Student: What is the target?

Tutor: A GntR family DNA-binding transcriptional regulator from Actinomycetes, possibly just one domain.

Student: And the site?

Tutor: Mainly the target's helix end and loop from Arg32 to Thr44, plus Glu73 to Arg75. All structures and outcomes here are computed, with each effect judged by comparing predicted interfaces, not by measurement.

Student: The target sequence is MSPISVTELAARLGRWSAGRGPLYLLLAARLRALIDDGELPPGTGLPTDRALAAALSAGRTTVVAAYDLLRDEGRLVRRQPRRR

The starting nanobody, numbered sequentially rather than by an antibody scheme, is QVQLVESGGGLVQAGGSLRLSCAASGFTFDSVAVWWYRQAPGKEREWVAAIKKGGDKTWYADSVKGRFTISRDNAKNTVYLQMNSLKPEDTAVYYCNVILKPGPYSARQYWGQGTQVTVSA

Predicted structure:
Amino acid sequence: MSPISVTELAARLGRWSAGRGPLYLLLAARLRALIDDGELPPGTGLPTDRALAAALSAGRTTVVAAYDLLRDEGRLVRRQPRRR
Amino acid sequence: QVQLVESGGGLVQAGGSLRLSCAASGFTFDSVAVWWYRQAPGKEREWVAAIKKGGDKTWYADSVKGRFTISRDNAKNTVYLQMNSLKPEDTAVYYCNVILKPGPYSARQYWGQGTQVTVSA
Repeated sequence: MSPISVTELAARLGRWSAGRGPLYLLLAARLRALIDDGELPPGTGLPTDRALAAALSAGRTTVVAAYDLLRDEGRLVRRQPRRR
Repeated sequence: QVQLVESGGGLVQAGGSLRLSCAASGFTFDSVAVWWYRQAPGKEREWVAAIKKGGDKTWYADSVKGRFTISRDNAKNTVYLQMNSLKPEDTAVYYCNVILKPGPYSARQYWGQGTQVTVSA
């Protein structure tokens, strides 16, 4: 279960898509600010990419790309894949 | 070197209270937010609470709101988790966590070793 509801996260993101450039970068920038401030957990407490995309009326690939960028930066915990 | 050490865990009966501490060293503690997470056996680690670098804002998971209080004493480089009205489902290893940022697009998470909390019926 996510510690923050997807509805609450969507509200905290605000007008995240108002700006110039690719949507996934705009979303990542807003999420990064919330994480750095302490408002969003850096671990496994964020909503799924599917749930957030639905709540934002955004493409799922946009949310996946934003989450992947934040994982690559070290701001989100990488899930440990099972390669067996 | 960066270190986080949790303490204060133990065995307590349902309805009881515990206060956890997270002692930090090796970095500028008052410049970062701090999170508490917990992990029960066989479950994924879940977020519990967060506190802003200045201590002026706090956030809680719905499952602990009204029962848990996060606080920080920046002079002692310590974050606390006051846990009241404890329930058996609060049984877990509790971890504190920080993010340090060597650059604007580069970050590293640090975790303590955890402290066990066991709540008996």

What does the first step, Ala107Leu in the binder's CDR3, do?

Tutor: Predicted affinity decreases sharply. Ala107 makes a backbone hydrogen bond with the target's Glu73 and rests against Arg75. With leucine, no reliable pose emerges; it may crowd that close approach.

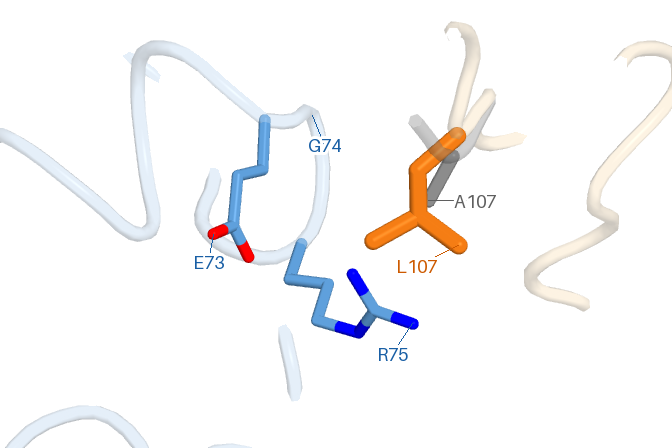
Ala107Leu overlaid on the earlier pose near Glu73 and Arg75, with the old side chain gray, the new orange and target residues blue. These views use one predicted model apiece and draw its polar contacts as dashes; the text counts only contacts that most of the models share.

Student: What about Trp35Tyr in CDR1 with Ala50Arg in CDR2?

Tutor: The pair is strongly disfavored by the calculation. Trp35 covers the target's Gly38, Pro41 and Pro42 and hydrogen-bonds to Leu40's backbone, while Ala50 grazes Gly38. The variant has no dependable pose, and either mutation could be responsible.

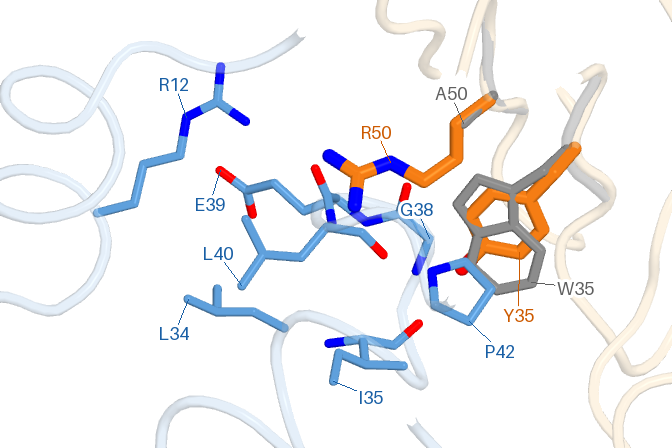
Trp35Tyr and Ala50Arg overlaid on the earlier pose near Gly38, Leu40 and Pro42.

Student: And Ala33Pro in CDR1?

Tutor: It is predicted to improve binding. Alanine only brushes the target's Asp36, Asp37 and Gly38, whereas proline sits against them, and the binder's Trp35 gains a hydrogen bond to Gly38's backbone. The rigid ring probably fills the gap and steadies the loop. This becomes the best design so far.

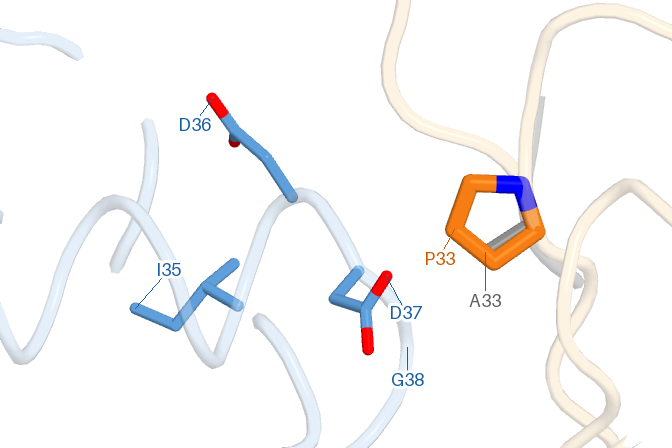
Ala33Pro beside Asp36, Asp37 and Gly38.

Student: On that design, how does Trp35Phe fare?

Tutor: It comes out behind in the prediction. Phenylalanine still covers the target's Gly38, Pro41 and Pro42, but lacks the indole NH and loses the hydrogen bond to Gly38, a likely cause. Trp35 stays.

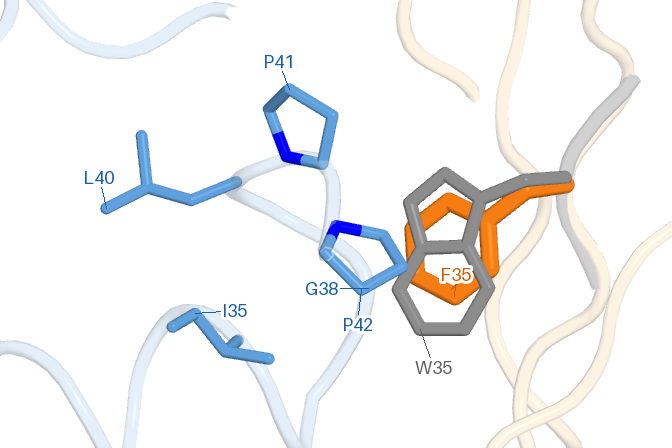
Trp35Phe beside Gly38, Pro41 and Pro42.

Student: What happens with Pro33Arg?

Tutor: It is expected to hurt badly. Proline's fit against the target's Asp36 to Gly38 gives way to an uncertain pose. Arginine complements the aspartates' charge, but may be too long here.

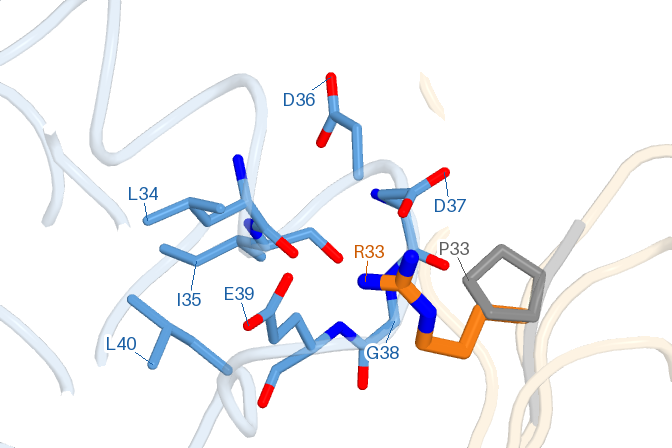
Pro33Arg overlaid on the earlier pose near Asp36, Asp37 and Gly38.

Student: And Trp35Gln?

Tutor: Predicted affinity decreases steeply, and no convincing pose remains. Glutamine can donate hydrogen bonds, but has no aromatic face to lay over the target's Pro41 and Pro42, which may explain why it fares worse than phenylalanine.

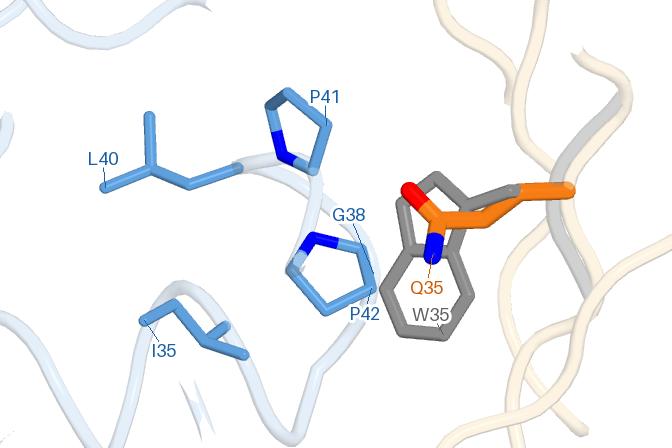
Trp35Gln overlaid on the earlier pose near Gly38, Pro41 and Pro42.

Student: How about Pro33Thr?

Tutor: The calculation strongly disfavors it. The complex has no trustworthy pose, although threonine is close to proline in size. Shape or backbone preference may therefore matter beside the target's Asp36 to Gly38.

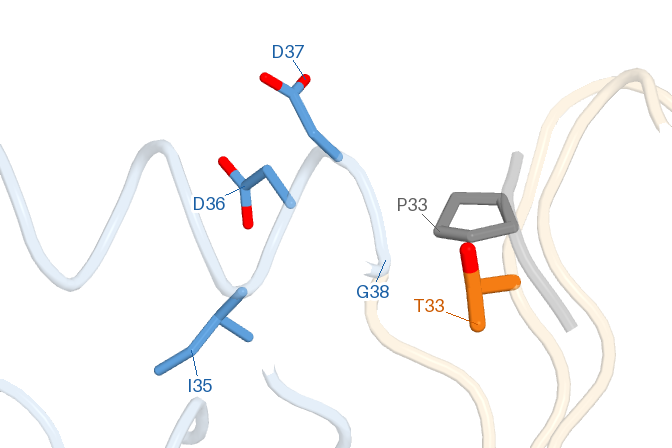
Pro33Thr near Asp36, Asp37 and Gly38.

Student: What does Ile99Tyr in CDR3 do?

Tutor: It is predicted to impair binding severely. Isoleucine lies against the target's Pro42, while tyrosine leaves the pose unresolved. Its ring is perhaps too bulky for this space.

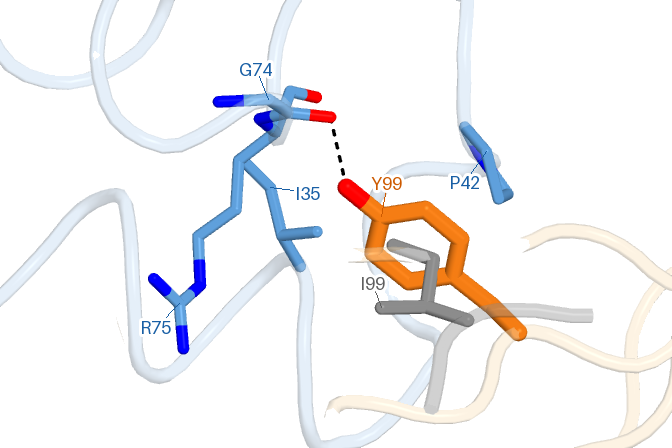
Ile99Tyr near Pro42 and Arg75.

Student: And Ile99Leu?

Tutor: That comes out ahead in the prediction. The side chain trades contact with the target's Pro42 for Arg75. Leucine has the same volume but branches farther out, which may suit arginine's hydrocarbon stem. The best design so far now carries Pro33 and Leu99.

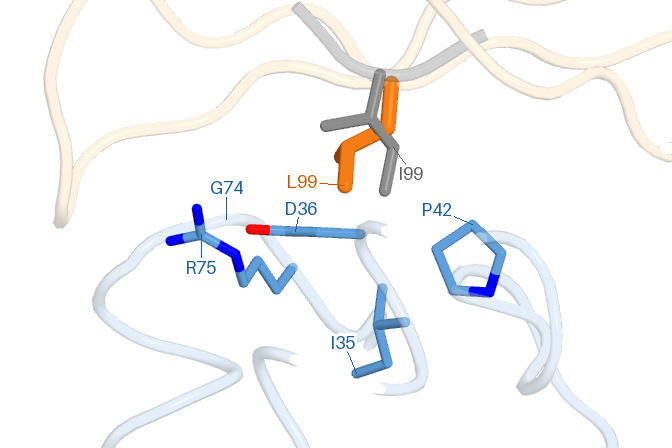
Ile99Leu beside Pro42 and Arg75.

Student: What about Ala107Thr?

Tutor: It is expected to hurt. Threonine touches and hydrogen-bonds to the target's Arg75, but the backbone bond with Glu73 disappears, as does the salt bridge from the binder's Lys101 to the target's Asp36. The new bond apparently cannot repay those losses.

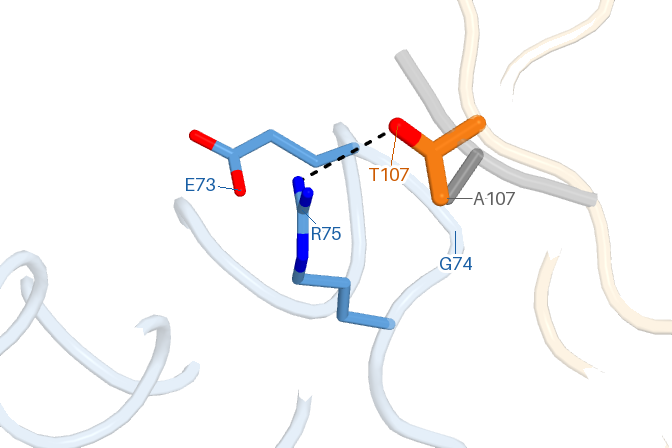
Ala107Thr beside Glu73 and Arg75.

Student: How does Pro33His do?

Tutor: Predicted affinity decreases. Histidine keeps contact with the target's Asp37 and Gly38 and adds hydrogen bonds to the backbone of Asp36 and Gly38. However, the binder's Trp35 loses its bond to Gly38, and Lys52 no longer nestles against Asp37. Histidine seems to gain at its neighbors' expense.

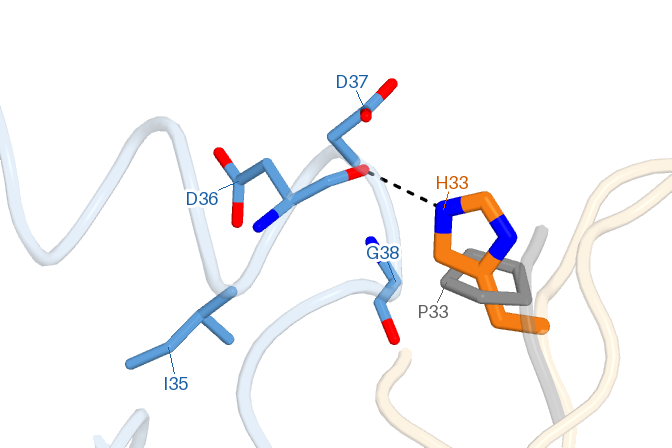
Pro33His beside Asp36, Asp37 and Gly38.

Student: And Pro33Thr together with Ala107Ser?

Tutor: They come out far behind in the prediction. Without a credible pose, neither proline's fit against the target's Asp37 and Gly38 nor alanine's bond with Glu73 has a clear replacement. Pro33Thr does this alone, so serine's effect is unknown.

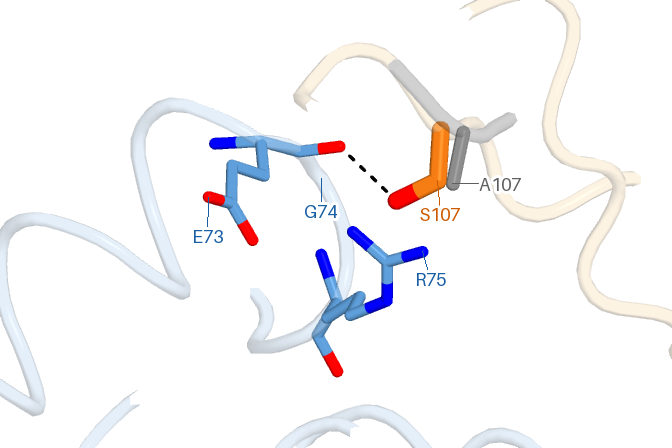
Ala107Ser near Glu73 and Arg75.

Student: What about Leu99Gly?

Tutor: The calculation disfavors it heavily and yields no settled pose. Glycine removes the side chain resting on the target's Arg75, probably leaving a cavity and loosening CDR3.

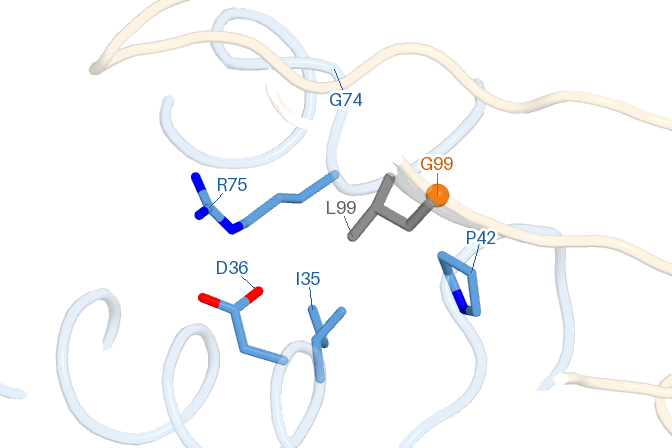
Leu99Gly overlaid on the earlier pose near Pro42 and Arg75.

Student: And Pro102Tyr with Ser106Ala, both in CDR3?

Tutor: Together they are predicted to improve binding. Position 102 has no lasting target contact before or after, and 106 only skims the target's Glu73 and Arg75 either way. The binder's Lys101 even loses some contact with Asp36, though their salt bridge survives. The contacts don't explain the gain, and neither mutation can be credited alone. Both join the best design so far.

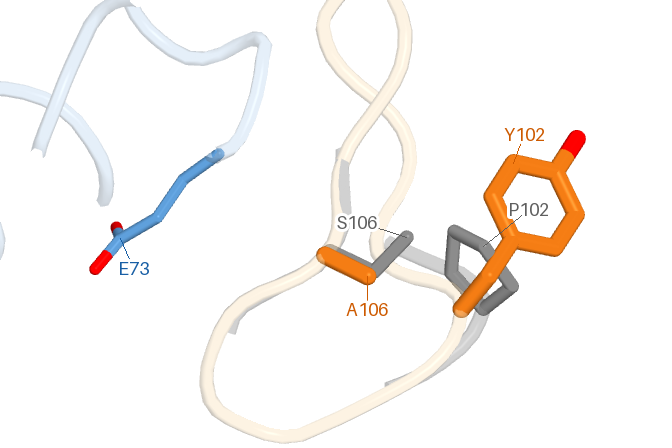
Pro102Tyr and Ser106Ala, shown with Glu73.

Student: What does Ala107Lys do there?

Tutor: It is disfavored by the calculation. Lysine keeps the backbone bond with the target's Glu73 and adds a salt bridge to Asp36, but puts positive charge beside Arg75. The binder's Tyr37 shifts its hydrogen bond from the target's Gly43 to Pro42, and the binder's Arg45 loses its bond to Thr44. Repulsion and rearrangement plausibly outweigh the added contacts.

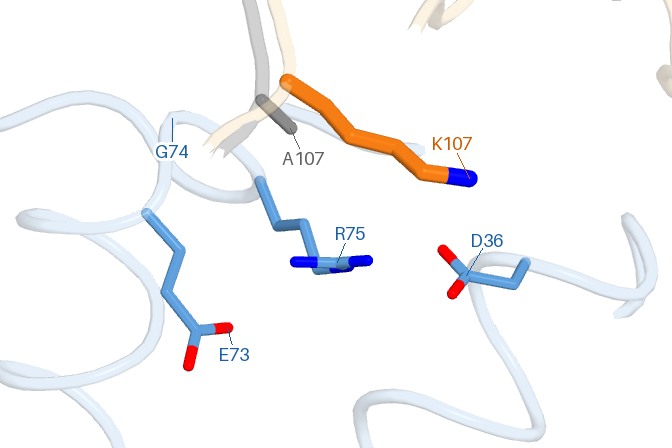
Ala107Lys beside Asp36, Glu73 and Arg75.

Student: How about Asn97Pro, at the base of CDR3?

Tutor: It is expected to hurt greatly. Asparagine just reaches the target's Pro42, and proline makes no sustained contact. The binder's Tyr37 again leaves Gly43 for Pro42, while Gln109 gains a bond to the target's Gly74. Proline lacks a backbone NH and may distort the strand supporting CDR3.

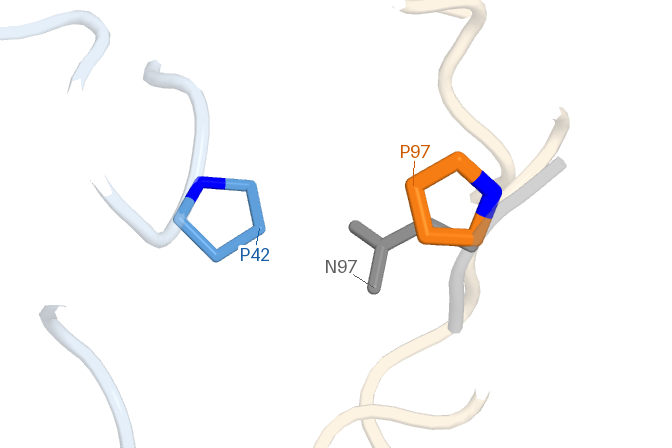
Asn97Pro near Pro42.

Student: And Pro33Val with Leu99Val?

Tutor: Predicted affinity decreases substantially. Val33 touches the target's Gly38 but not Asp37, and Val99 contacts Pro42 instead of Arg75. The binder's Gln109 gains a bond to Arg75's backbone, but Trp35 loses its bond to Gly38 and Lys52 its close fit with Asp37. The blame cannot be divided between the mutations.

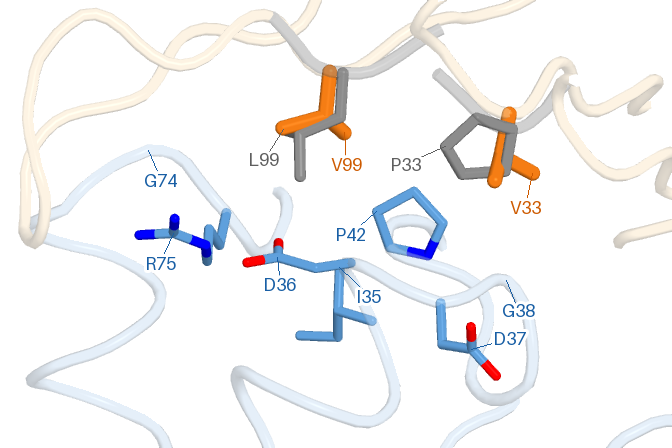
Pro33Val and Leu99Val near Asp37, Gly38, Pro42 and Arg75.

Student: Which design is best overall?

Tutor: The one with Ala33Pro, Ile99Leu, Pro102Tyr and Ser106Ala. It comes out far ahead of the start in the prediction, with a moderately confident interface.

Its sequence is QVQLVESGGGLVQAGGSLRLSCAASGFTFDSVPVWWYRQAPGKEREWVAAIKKGGDKTWYADSVKGRFTISRDNAKNTVYLQMNSLKPEDTAVYYCNVLLKYGPYAARQYWGQGTQVTVSA

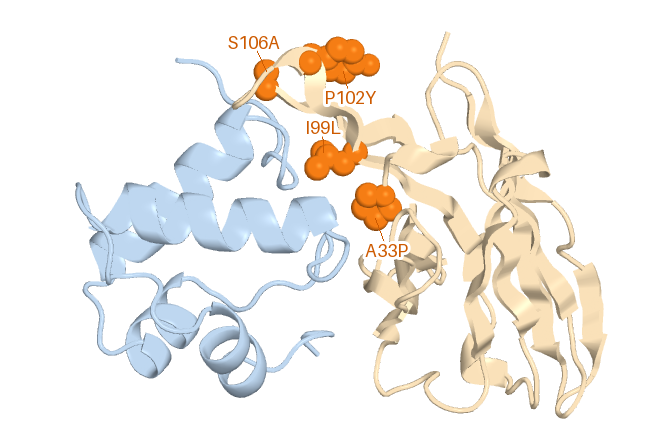
The final complex, with the target pale blue, the binder pale orange and the mutated side chains as orange spheres.

Student: So what does this target want from a binder?

Tutor: The predictions favor close-fitting side chains and hydrogen bonds to its backbone. In the binder, that means rigid proline at 33 against the target's Asp37 and Gly38, and tryptophan at 35, offering both an aromatic face to the target's prolines and a hydrogen bond to Gly38. Beside the target's Arg75, they favor medium-sized leucine at 99 and small alanine at 107, whose backbone bonds to Glu73. Tyr102 and Ala106 are favored as a pair.

Positions never mutated also carry the modelled interface. The binder's Lys52 and Lys101 pair with the target's Asp37 and Asp36, its aromatic Trp47, Trp59 and Tyr105 cover the surrounding surface, and its Tyr37, Arg45 and Gln109 hydrogen-bond along the target's Pro42 to Thr44.

The predictions argue against replacing Pro33 or Trp35, against tyrosine or glycine at 99, against proline at 97, and against leucine, threonine or lysine at 107, even when the mutation adds a hydrogen bond or salt bridge of its own.